The target is an Mrr-like N-terminal domain from a restriction system protein of candidate division MSBL1. The binding site runs along a helix rich in charged residues and extends onto neighbouring helices, loops and the C-terminus.

Target sequence: MHVASPNEYKEFRNTIKEVLSSAEEPMTWTEIKKKAKLKQKVPNNVWVRKMEKDIGLVRERSPKGTIWRLE

Starting antibody Fv: VH: EVQLVESGGGLVQPGGSLRLSCAASGFTITNSFIHWVRQAPGKGLEWIGEIYPKSGVTNVHEKFKDRFTISVDKAKNSAYLQMNSLRAEDTAVYYCTRRNRPGKKRKYADVWGQGTLVTVSS VL: DIQLTQSPSSLSASVGDRVTITCRASESVKKYSVNLLQWYQQKPGKAPKLLIYAVSKLESGVPSRFSGSGSGTDFTLTISSLQPEDFATYYCQQKGLEYTFGQGTKLEIK

This is the structural model for those sequences.
């Protein structure tokens, strides 16, 4: 009944990396959720900060909201 | 032009060590994942591991992590594969490769070196 | 660790043939409804070349006669009309946790 295992982070990280690398444009969290059929309402902040270091994740403001891309 | 060049291969006895180099030119490796892949003579491709040079974070296949270490020297624009306790089955051509940076419309194709041969023989 | 098994291990075909190569994973490479699989081509004495990523998306410069499909554990690479430059060894690769390759499929001229 506690936090996800280390393998869950790695699977999520590799999935986000693939989704963003395959996209023609940066994506909002809502678009990522729809593409990967994620059930989380909001992103896991611990994992987001880890992905900034692990895969070069960048989040920035845009007219359609906060967008995600790889550096 | 964008290039990766491997070096440091050669003949080594079992139990020995070698350090392979992967020198990048035409781009800065800081924001590119660098992977090491090997191929034994007449065999298929085998992934060894990767490094994200900006952070220095590595991911090495469980099979190799006790004997092989991946590192980077940003000042020399180079990545390294340190191989210890070498065995006959480690005989292979070793490649380094860079994946395109995601989100850049794949402006730069994947880059592979031509490989460096390591022969482990008594 | 996820094992990938390709079929066939080798095949012979003629220019103009339709060729299908399969890749089967020991467990699903579909993570969060995203399939983490890609395909490489390798010619003798050369480094591998990425053909297809995200199961079905062609890498820049890859001819449209190449296509990929599949989901979960079963994937295919298809060449719709074989050309002389397509005789090579083909590898699938999964990226779920660690990155592993299939054993390869050698495509030879008949």
């Amino acid at each position: 009944m506690h936090v996800a295992s280390p393998n869950e982070y790695k699977e999520f990280r590799n999935t986000i990396k693939e989704v963003l690398s395959s996209a023609e444009e940066p994506m909002t969290w809502t678009e990522i959720k729809k593409k990967a059929k994620l059930k989380q309402k909001v992103p896991n902040n611990v994992w987001v900060r880890k992905m900034e270091k692990d895969i070069g994740l960048v989040r920035e403001r845009s007219p359609k909201g906060t967008i995600w891309r790889l550096e | 032009e964008v290039q990766l060049v491997e070096s440091g291969g050669g003949l080594v006895q079992p139990g020995g060590s070698l350090r392979l180099s992967c020198a990048a030119s035409g781009f800065t490796i800081t924001n590119s994942f660098i992977h090491w892949v090997r191929q034994a003579p007449g065999k298929g491709l085998e992934w060894i591991g990767e490094i994200y040079p900006k952070s220095g974070v590595t991911n090495v296949h469980e099979k190799f992590k006790d004997r092989f270490t991946i590192s980077v020297d940003k000042a020399k624009n180079s990545a390294y594969l340190q191989m210890n306790s070498l065995r006959a089955e480690d005989t292979a051509v070793y490649y380094c490769t860079r994946r395109n940076r995601p989100g850049k419309k794949r402006k730069y194709a994947d880059v592979w070196g031509q490989g460096t041969l390591v022969t482990v023989s008594s | 660790d996820i094992q990938l098994t390709q079929s066939p291990s080798s095949l012979s075909a003629s220019v103009g043939d339709r060729v299908t190569i399969t890749c089967r994973a020991s467990e699903s490479v579909k993570k969060y409804s995203v399939n983490l699989l890609q395909w490489y081509q390798q010619k003798p004495g050369k480094a591998p070349k990425l053909l297809i990523y995200a199961v079905s998306k062609l890498e820049s410069g890859v001819p449209s006669r190449f296509s990929g499909s599949g989901s979960g554990t079963d994937f295919t690479l298809t060449i719709s009309s074989l050309q002389p430059e397509d005789f090579a060894t083909y590898y699938c690769q999964q990226k779920g946790l660690e990155y592993t390759f299939g054993q390869g499929t050698k495509l030879e001229i008949k």

Antibody residues are marked HC (heavy chain) or LC (light chain), and unmarked residues are the target's. Numbering is sequential along each chain. At the start, the LC loops lie along the helix from Asn7 to Ser22 and reach Ala36 to Leu38, while the HC covers Lys17, Ser21, Lys53 to Gly56 and Glu71. All structures and binding changes here come from computer predictions, and none is measured.

## Step 1: HC Y52F and P102R

HC Tyr52 rests against Ile55 and Gly56, and HC Pro102 against Ser21. With phenylalanine and arginine in their places, computed binding goes down sharply. The variant cannot be placed reliably on the target, so contacts offer no explanation, and the starting design stays.

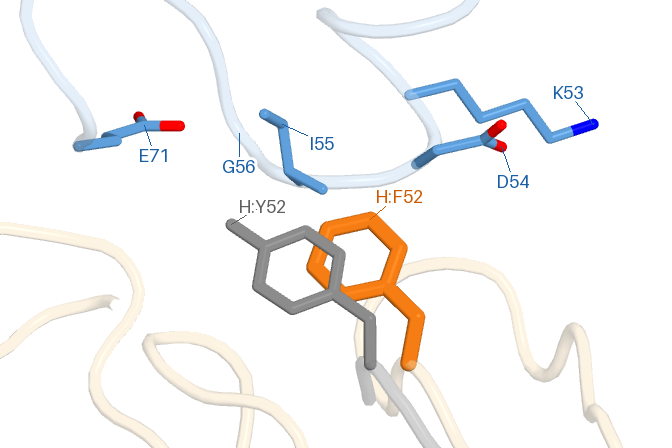
HC Y52F is overlaid on the earlier pose near Ile55 and Gly56, with the old side chain gray, the new one orange and target residues blue. Here and below, any dashes link polar atoms that lie close in one sampled model; only those that persist from model to model count as bonds in the text.

## Step 2: HC Y52F and LC G96K

The same HC Y52F is paired with lysine at LC Gly96, whose backbone hydrogen-bonds to Asn14. This variant outperforms the start in silico, and both substitutions are kept. HC Phe52 still packs against Ile55 and Gly56. LC Lys96 retains the backbone bond and adds packing and a salt bridge with Glu11, a plausible source of the gain.

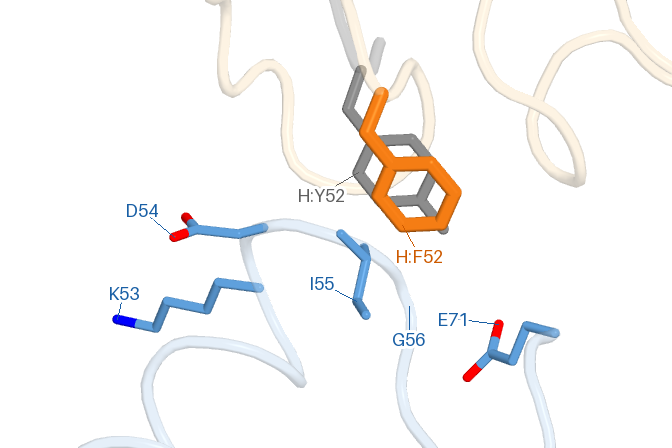
HC Y52F is shown beside Ile55, Gly56 and Glu71.

## Step 3: HC F52Y and Y108N

HC Phe52 regains its hydroxyl beside Ile55 and Gly56, and HC Tyr108, which has no stable target contact, becomes asparagine. Computed binding is essentially unchanged, and neither substitution is kept. Either ring packs the same way, hinting that LC Lys96 matters more in step 2.

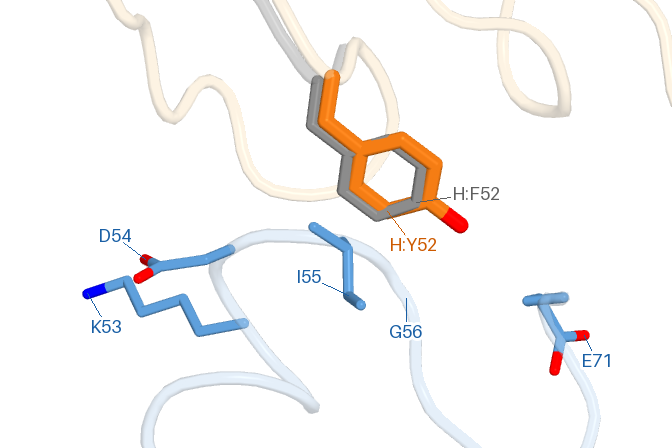
HC F52Y is shown against the stretch from Lys53 to Gly56.

## Step 4: HC R101Q, P102R and D110A

In CDR-H3, HC Arg101 grazes Leu70 and Glu71, HC Pro102 lies against Ser21 and Ser22, and HC Asp110 makes no lasting contact. Computed binding goes up, and all three substitutions carry forward.

The new residues touch the target lightly at most, but HC Arg99 now reaches Leu70 and the Glu71 backbone, and HC Phe52 meets Glu71. The benefit may come from a resettled loop, with no single substitution identifiable as the cause. Both step 1 substitutions are now present, so their effect evidently depends on context.

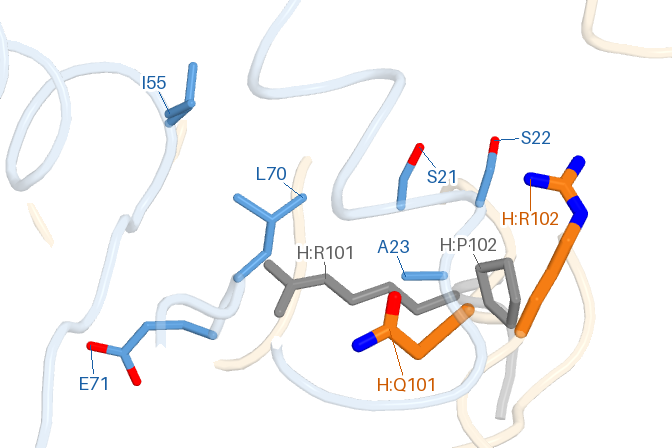
HC P102R and R101Q are shown with Ser21 to Ala23, Leu70 and Glu71.

## Step 5: HC E50W and K104N

HC Glu50 forms a salt bridge with Lys17, while HC Lys104 holds Glu24 through both charge and backbone. Replacing them makes the design underperform badly in silico, and the pair is dropped. HC Trp50 now leans on Arg13 and HC Asn104 on Leu70, packing that probably cannot repay the lost charge pairs.

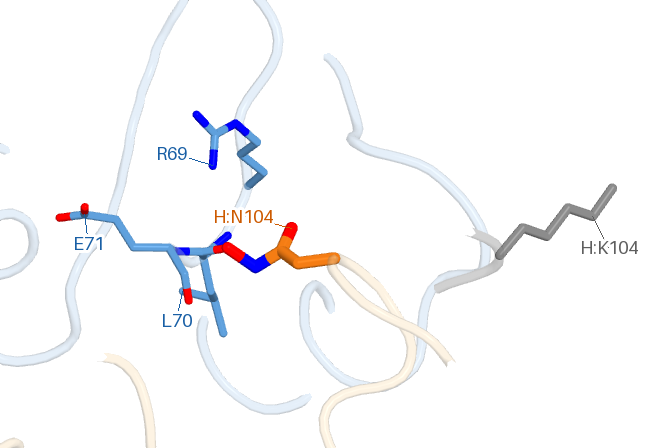
HC K104N is shown near Arg69, Leu70 and Glu71, with the old binder overlaid on the new pose.

## Step 6: HC R99L and LC Y99S

HC Arg99 contacts Leu70 and the Glu71 backbone, and LC Tyr99 hydrogen-bonds to Lys17. Computed binding goes down, so both original residues stay. Neither replacement holds a steady contact, likely because both are shorter and leucine has no polar tip.

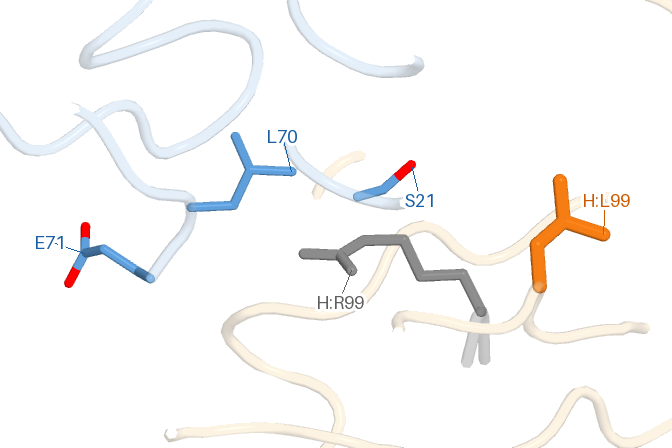
HC R99L is shown with Ser21, Leu70 and Glu71.

## Step 7: LC L36Q and Y53I

LC Leu36 in CDR-L1 sits on Thr15 and Glu18, and the framework residue LC Tyr53 brushes Glu18 and Ser22. A large fall in computed binding rules this pair out. LC Gln36 packs against Asn14 and Glu18 and hydrogen-bonds to Thr15, but HC Arg99 loses the C-terminus. Burying a polar amide may cost more than its new bond returns.

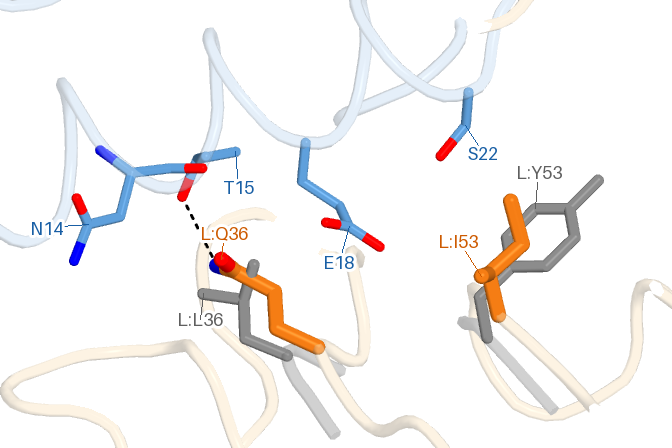
LC L36Q and Y53I are shown along Asn14, Thr15, Glu18 and Ser22.

## Step 8: HC R102Y and LC Y32N

HC Arg102 skims Ser21 to Glu24, while LC Tyr32 nestles among Phe12, Thr15 and Leu38. In silico the variant greatly underperforms the best design so far and is set aside. HC Tyr102 remains peripheral, and LC Asn32 keeps only Leu38. Removing a ring from this largely nonpolar patch seems the likelier cost.

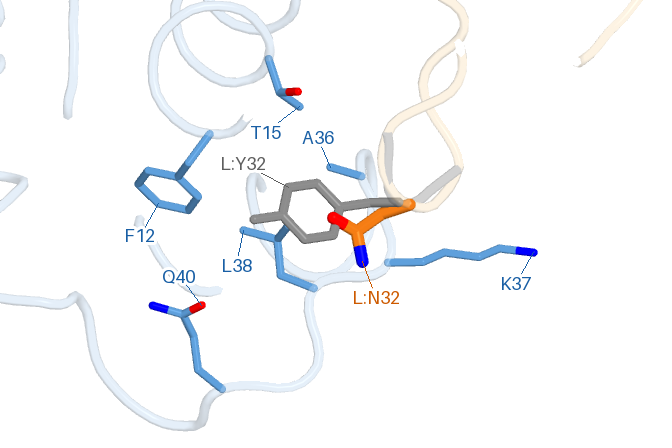
LC Y32N is shown among Phe12, Thr15 and Leu38.

## Step 9: LC L36I and Y53L

LC Leu36, on Thr15 and Glu18, and LC Tyr53, near Glu18 and Ser22, now both receive aliphatic replacements. Computed binding again drops steeply, and neither is kept. LC Ile36 loses Thr15, and LC Leu53 only grazes Ser22. Together with step 7, this suggests that leucine's shape, the tyrosine ring or both matter beyond simple hydrophobicity.

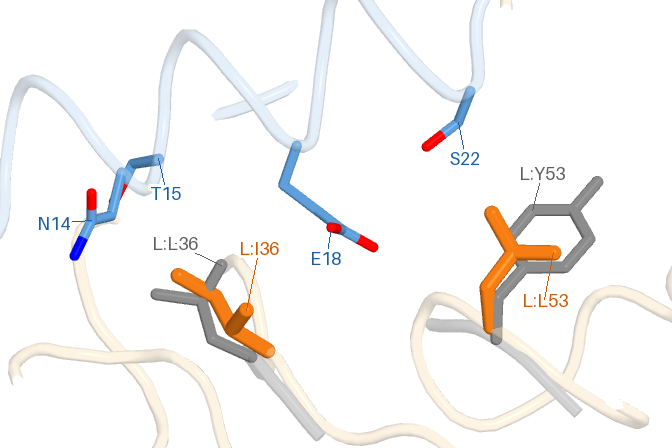
LC L36I and Y53L are shown with Thr15, Glu18 and Ser22.

## Step 10: HC F52Y and LC K96G

These substitutions reverse step 2, with HC Phe52 now touching Ile55, Gly56 and Glu71, and LC Lys96 engaging Glu11 and Asn14. The reversion underperforms in silico and is discarded. HC Tyr52 loses Glu71, and LC Gly96 keeps only the backbone bond to Asn14. Given the neutral step 3, the lysine is probably the greater loss.

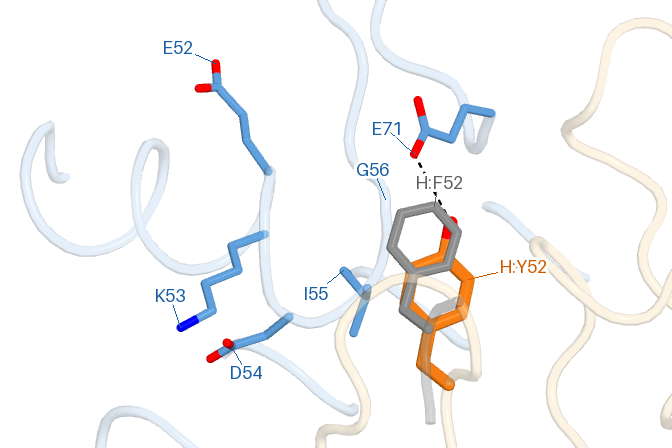
HC F52Y is shown with Ile55, Gly56 and Glu71.

## Step 11: HC Y108R and LC V34I

HC Tyr108 just reaches Glu71, and LC Val34 lies between Thr15 and Ala36. Computed binding goes up, making this the best design so far. HC Arg108 hydrogen-bonds to the Glu71 backbone, while the larger LC Ile34 extends its packing to Val19 and Lys35. HC Arg99 also leaves the C-terminus for a salt bridge with Glu18. Fuller packing and the new polar contacts could both contribute.

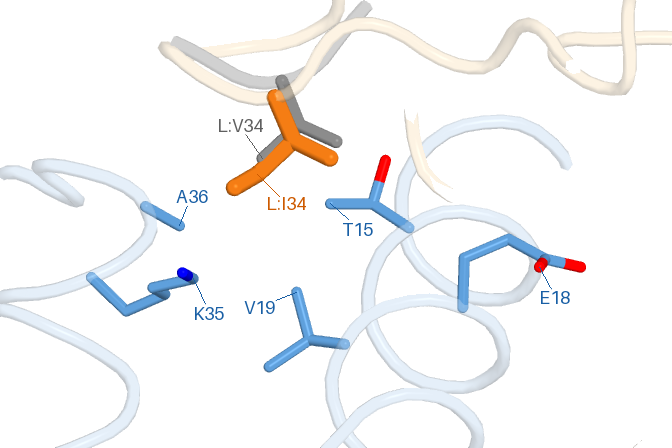
LC V34I is shown among Thr15, Val19, Lys35 and Ala36.

## Step 12: LC S33N, K95L and K96G

LC Ser33 hydrogen-bonds to the backbone of Lys35 and Ala36, LC Lys95 pairs with Glu18, and LC Lys96 lies against Glu11. The triple variant underperforms by a wide margin in silico and is dropped. LC Asn33 disengages, LC Leu95 touches Glu18 without a salt bridge, and LC Gly96 loses Glu11. Stripping positive charge from beside these glutamates probably compounds the lost hydrogen bonds.

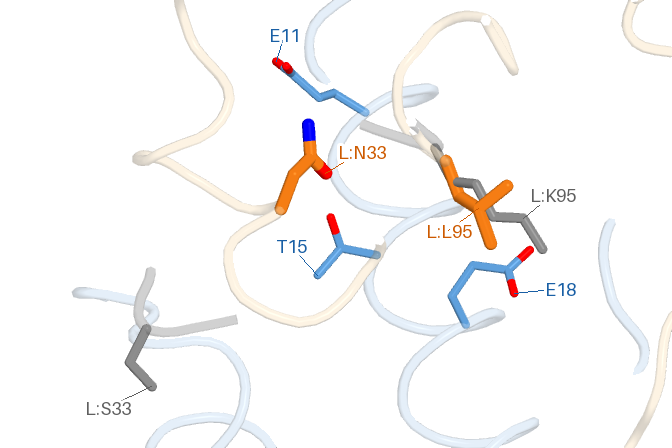
LC S33N and K95L are shown with Glu11, Thr15 and Glu18, the old binder overlaid on the new pose.

## Step 13: HC R99H and R102G

HC Arg99 now engages Glu18 and Ser21 while sitting near the like-charged Lys17, and HC Arg102 contacts Ser21 and Glu24. Without these arginines computed binding goes down, so they stay. HC His99 packs against Lys17, and HC Gly102 retains only a backbone bond to Ser21. Any relief from repulsion seems outweighed by the lost contacts with the glutamates.

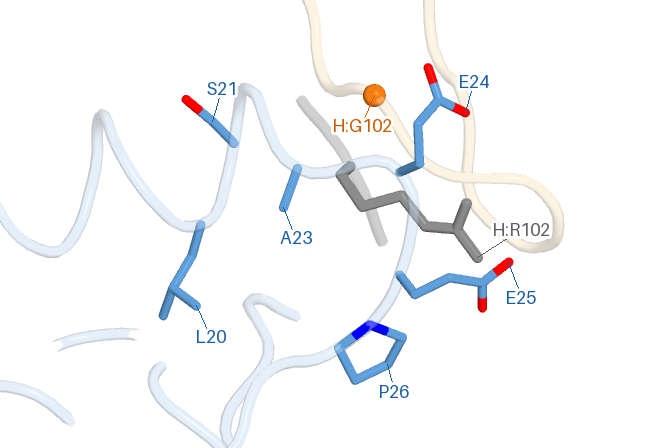
HC R102G is shown beside Ser21, Ala23 and Glu24.

## Step 14: HC K104E, LC L97R and LC E98Y

HC Lys104 lies against the like-charged Arg69, LC Leu97 rests on Asn7 and Glu11, and LC Glu98 pairs with Lys10. Computed binding falls far, and none of the substitutions is kept. LC Arg97 gains a salt bridge with Glu11, but LC Tyr98 loses the one with Lys10, and HC Glu104 merely brushes Glu24. The Lys10 pairing may be important, though the effects cannot be separated.

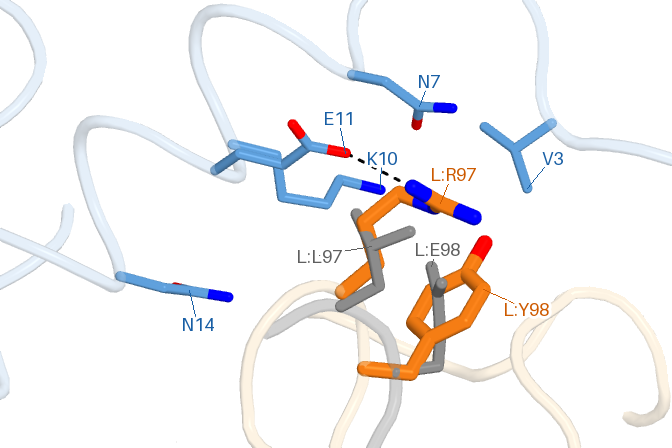
LC L97R and E98Y are shown with Asn7, Lys10, Glu11 and Asn14.

## Step 15: HC N31S and LC L97E

HC Asn31 in CDR-H1 touches Glu71, and LC Leu97 covers Asn7 and Glu11. This pair strongly underperforms in silico and is left behind. HC Ser31 no longer holds the target, and LC Glu97 trades packing for a negative charge beside Glu11, which likely repels it.

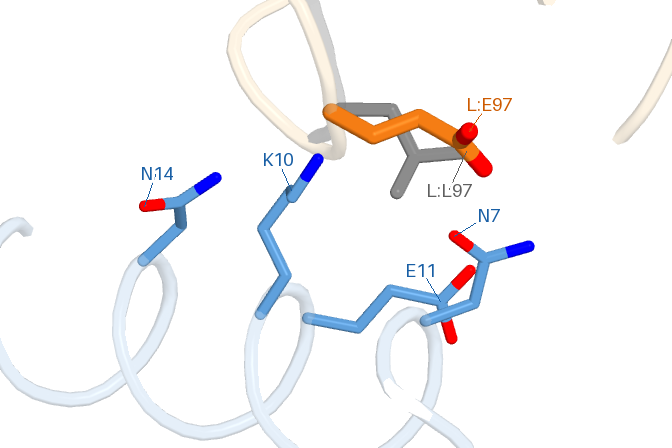
LC L97E is shown near Asn7, Lys10 and Glu11.

## Step 16: HC S55N and LC K96F

HC Ser55 hydrogen-bonds to the Lys53 backbone, and LC Lys96 contacts Glu11 and Asn14. Computed binding goes down markedly, leaving the best design so far in place. Both replacements preserve those contacts, and HC Asn55 adds a hydrogen bond to Asp54, so local contacts explain little. Lost positive charge near Glu11, or lost CDR-H2 packing against Glu71, may be responsible.

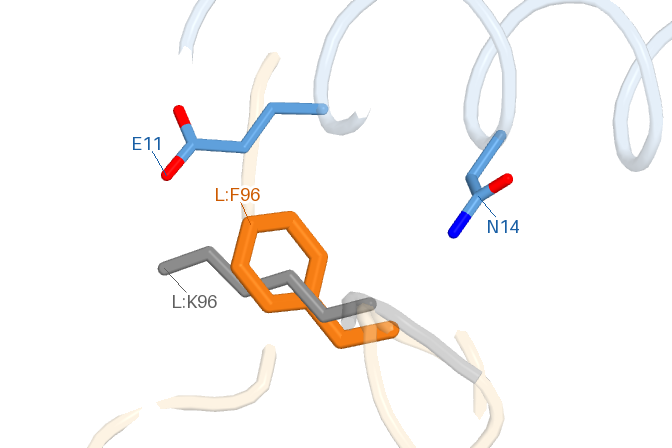
LC K96F is shown beside Glu11 and Asn14.

## Step 17: LC Y32A and S33K

LC Tyr32 packs against Phe12, Thr15, Ala36 and Leu38, and LC Ser33 bonds to the backbone of Lys35 and Ala36. The variant underperforms heavily in silico and is discarded. LC Ala32 touches only Lys37, while LC Lys33 keeps the main-chain bond to Ala36 but loses those of the serine hydroxyl. As in step 8, vacating the nonpolar patch is a likely cause.

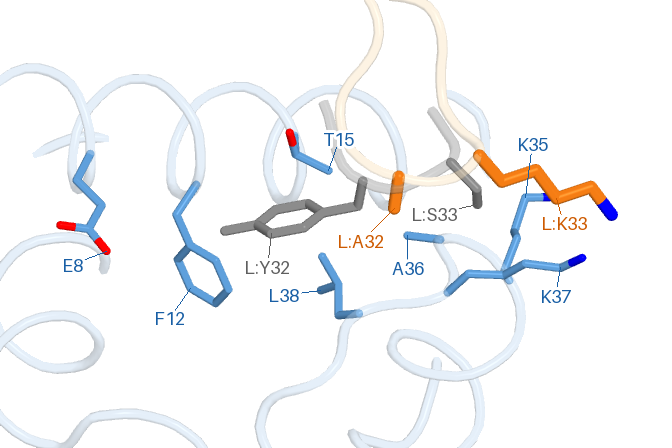
LC Y32A and S33K are shown with Phe12, Thr15 and Lys35 to Leu38.

## Step 18: HC N59Y, HC Q101S and LC S33V

HC Asn59 grazes Arg13, HC Gln101 bonds to the Glu71 backbone, and LC Ser33 holds the backbone of Lys35 and Ala36. Computed binding drops sharply, and the substitutions are not kept. HC Tyr59 gains packing against Lys10 and Arg13, and HC Ser101 preserves the Glu71 bond, but LC Val33 retains only its contact with Lys37. The missing hydroxyl there is a plausible, though unisolated, cause.

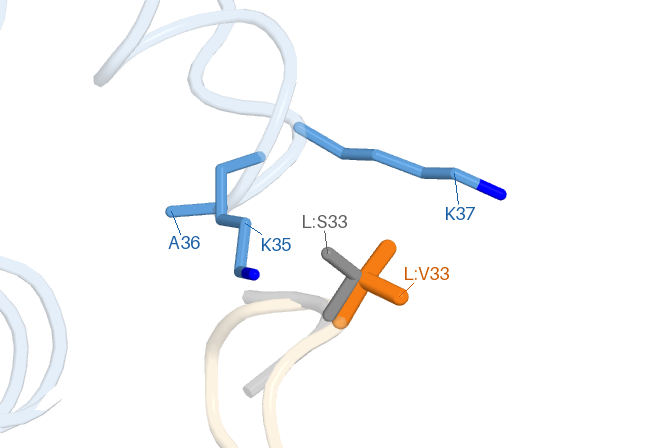
LC S33V is shown beside Lys35, Ala36 and Lys37.

## The final design

The overall best is the step 11 design, which far outperforms the start in silico and has a confidently predicted interface. It carries HC Y52F, R101Q, P102R, Y108R and D110A, with LC V34I and G96K.

Final sequence: VH: EVQLVESGGGLVQPGGSLRLSCAASGFTITNSFIHWVRQAPGKGLEWIGEIFPKSGVTNVHEKFKDRFTISVDKAKNSAYLQMNSLRAEDTAVYYCTRRNQRGKKRKRAAVWGQGTLVTVSS VL: DIQLTQSPSSLSASVGDRVTITCRASESVKKYSINLLQWYQQKPGKAPKLLIYAVSKLESGVPSRFSGSGSGTDFTLTISSLQPEDFATYYCQQKKLEYTFGQGTKLEIK

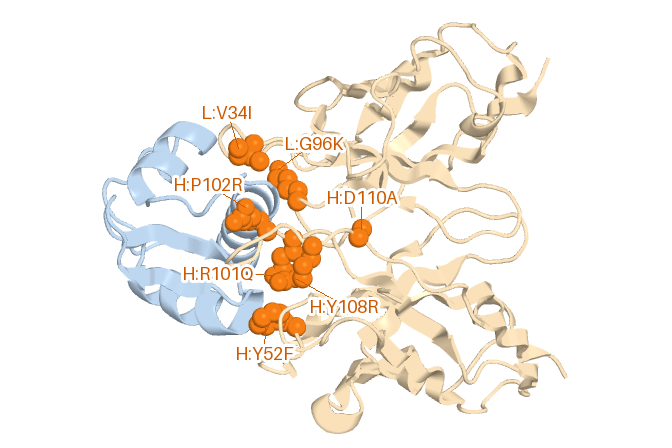
The whole final complex is shown with the target pale blue, the binder pale orange and side chains that differ from the start as orange spheres.

## What this target wants

Because every step combines substitutions, preferences at single positions remain inferences. Along the main helix, the predictions favor matched charges: LC Lys95 and HC Arg99 at Glu18, LC Lys96 near Glu11, HC Glu50 at Lys17, and LC Glu98 at Lys10.

In CDR-L1 they favor close fit, with aromatic LC Tyr32 against Phe12 and Leu38, the small hydroxyl of LC Ser33 at the target backbone, and aliphatic LC Ile34 reaching Val19. LC Leu36, LC Tyr53 and LC Leu97 extend the packing along the helix. On the HC side, they favor a ring at HC position 52 over Ile55 and Gly56, and long hydrogen-bond donors at HC positions 101, 102 and 108 for the backbones of Glu71 and Glu24.

The predictions argue against breaking the helix salt bridges, placing an acid beside Glu11, shrinking LC Tyr32 or replacing LC Ser33. Variants that do so lose computed binding even when they gain contacts elsewhere.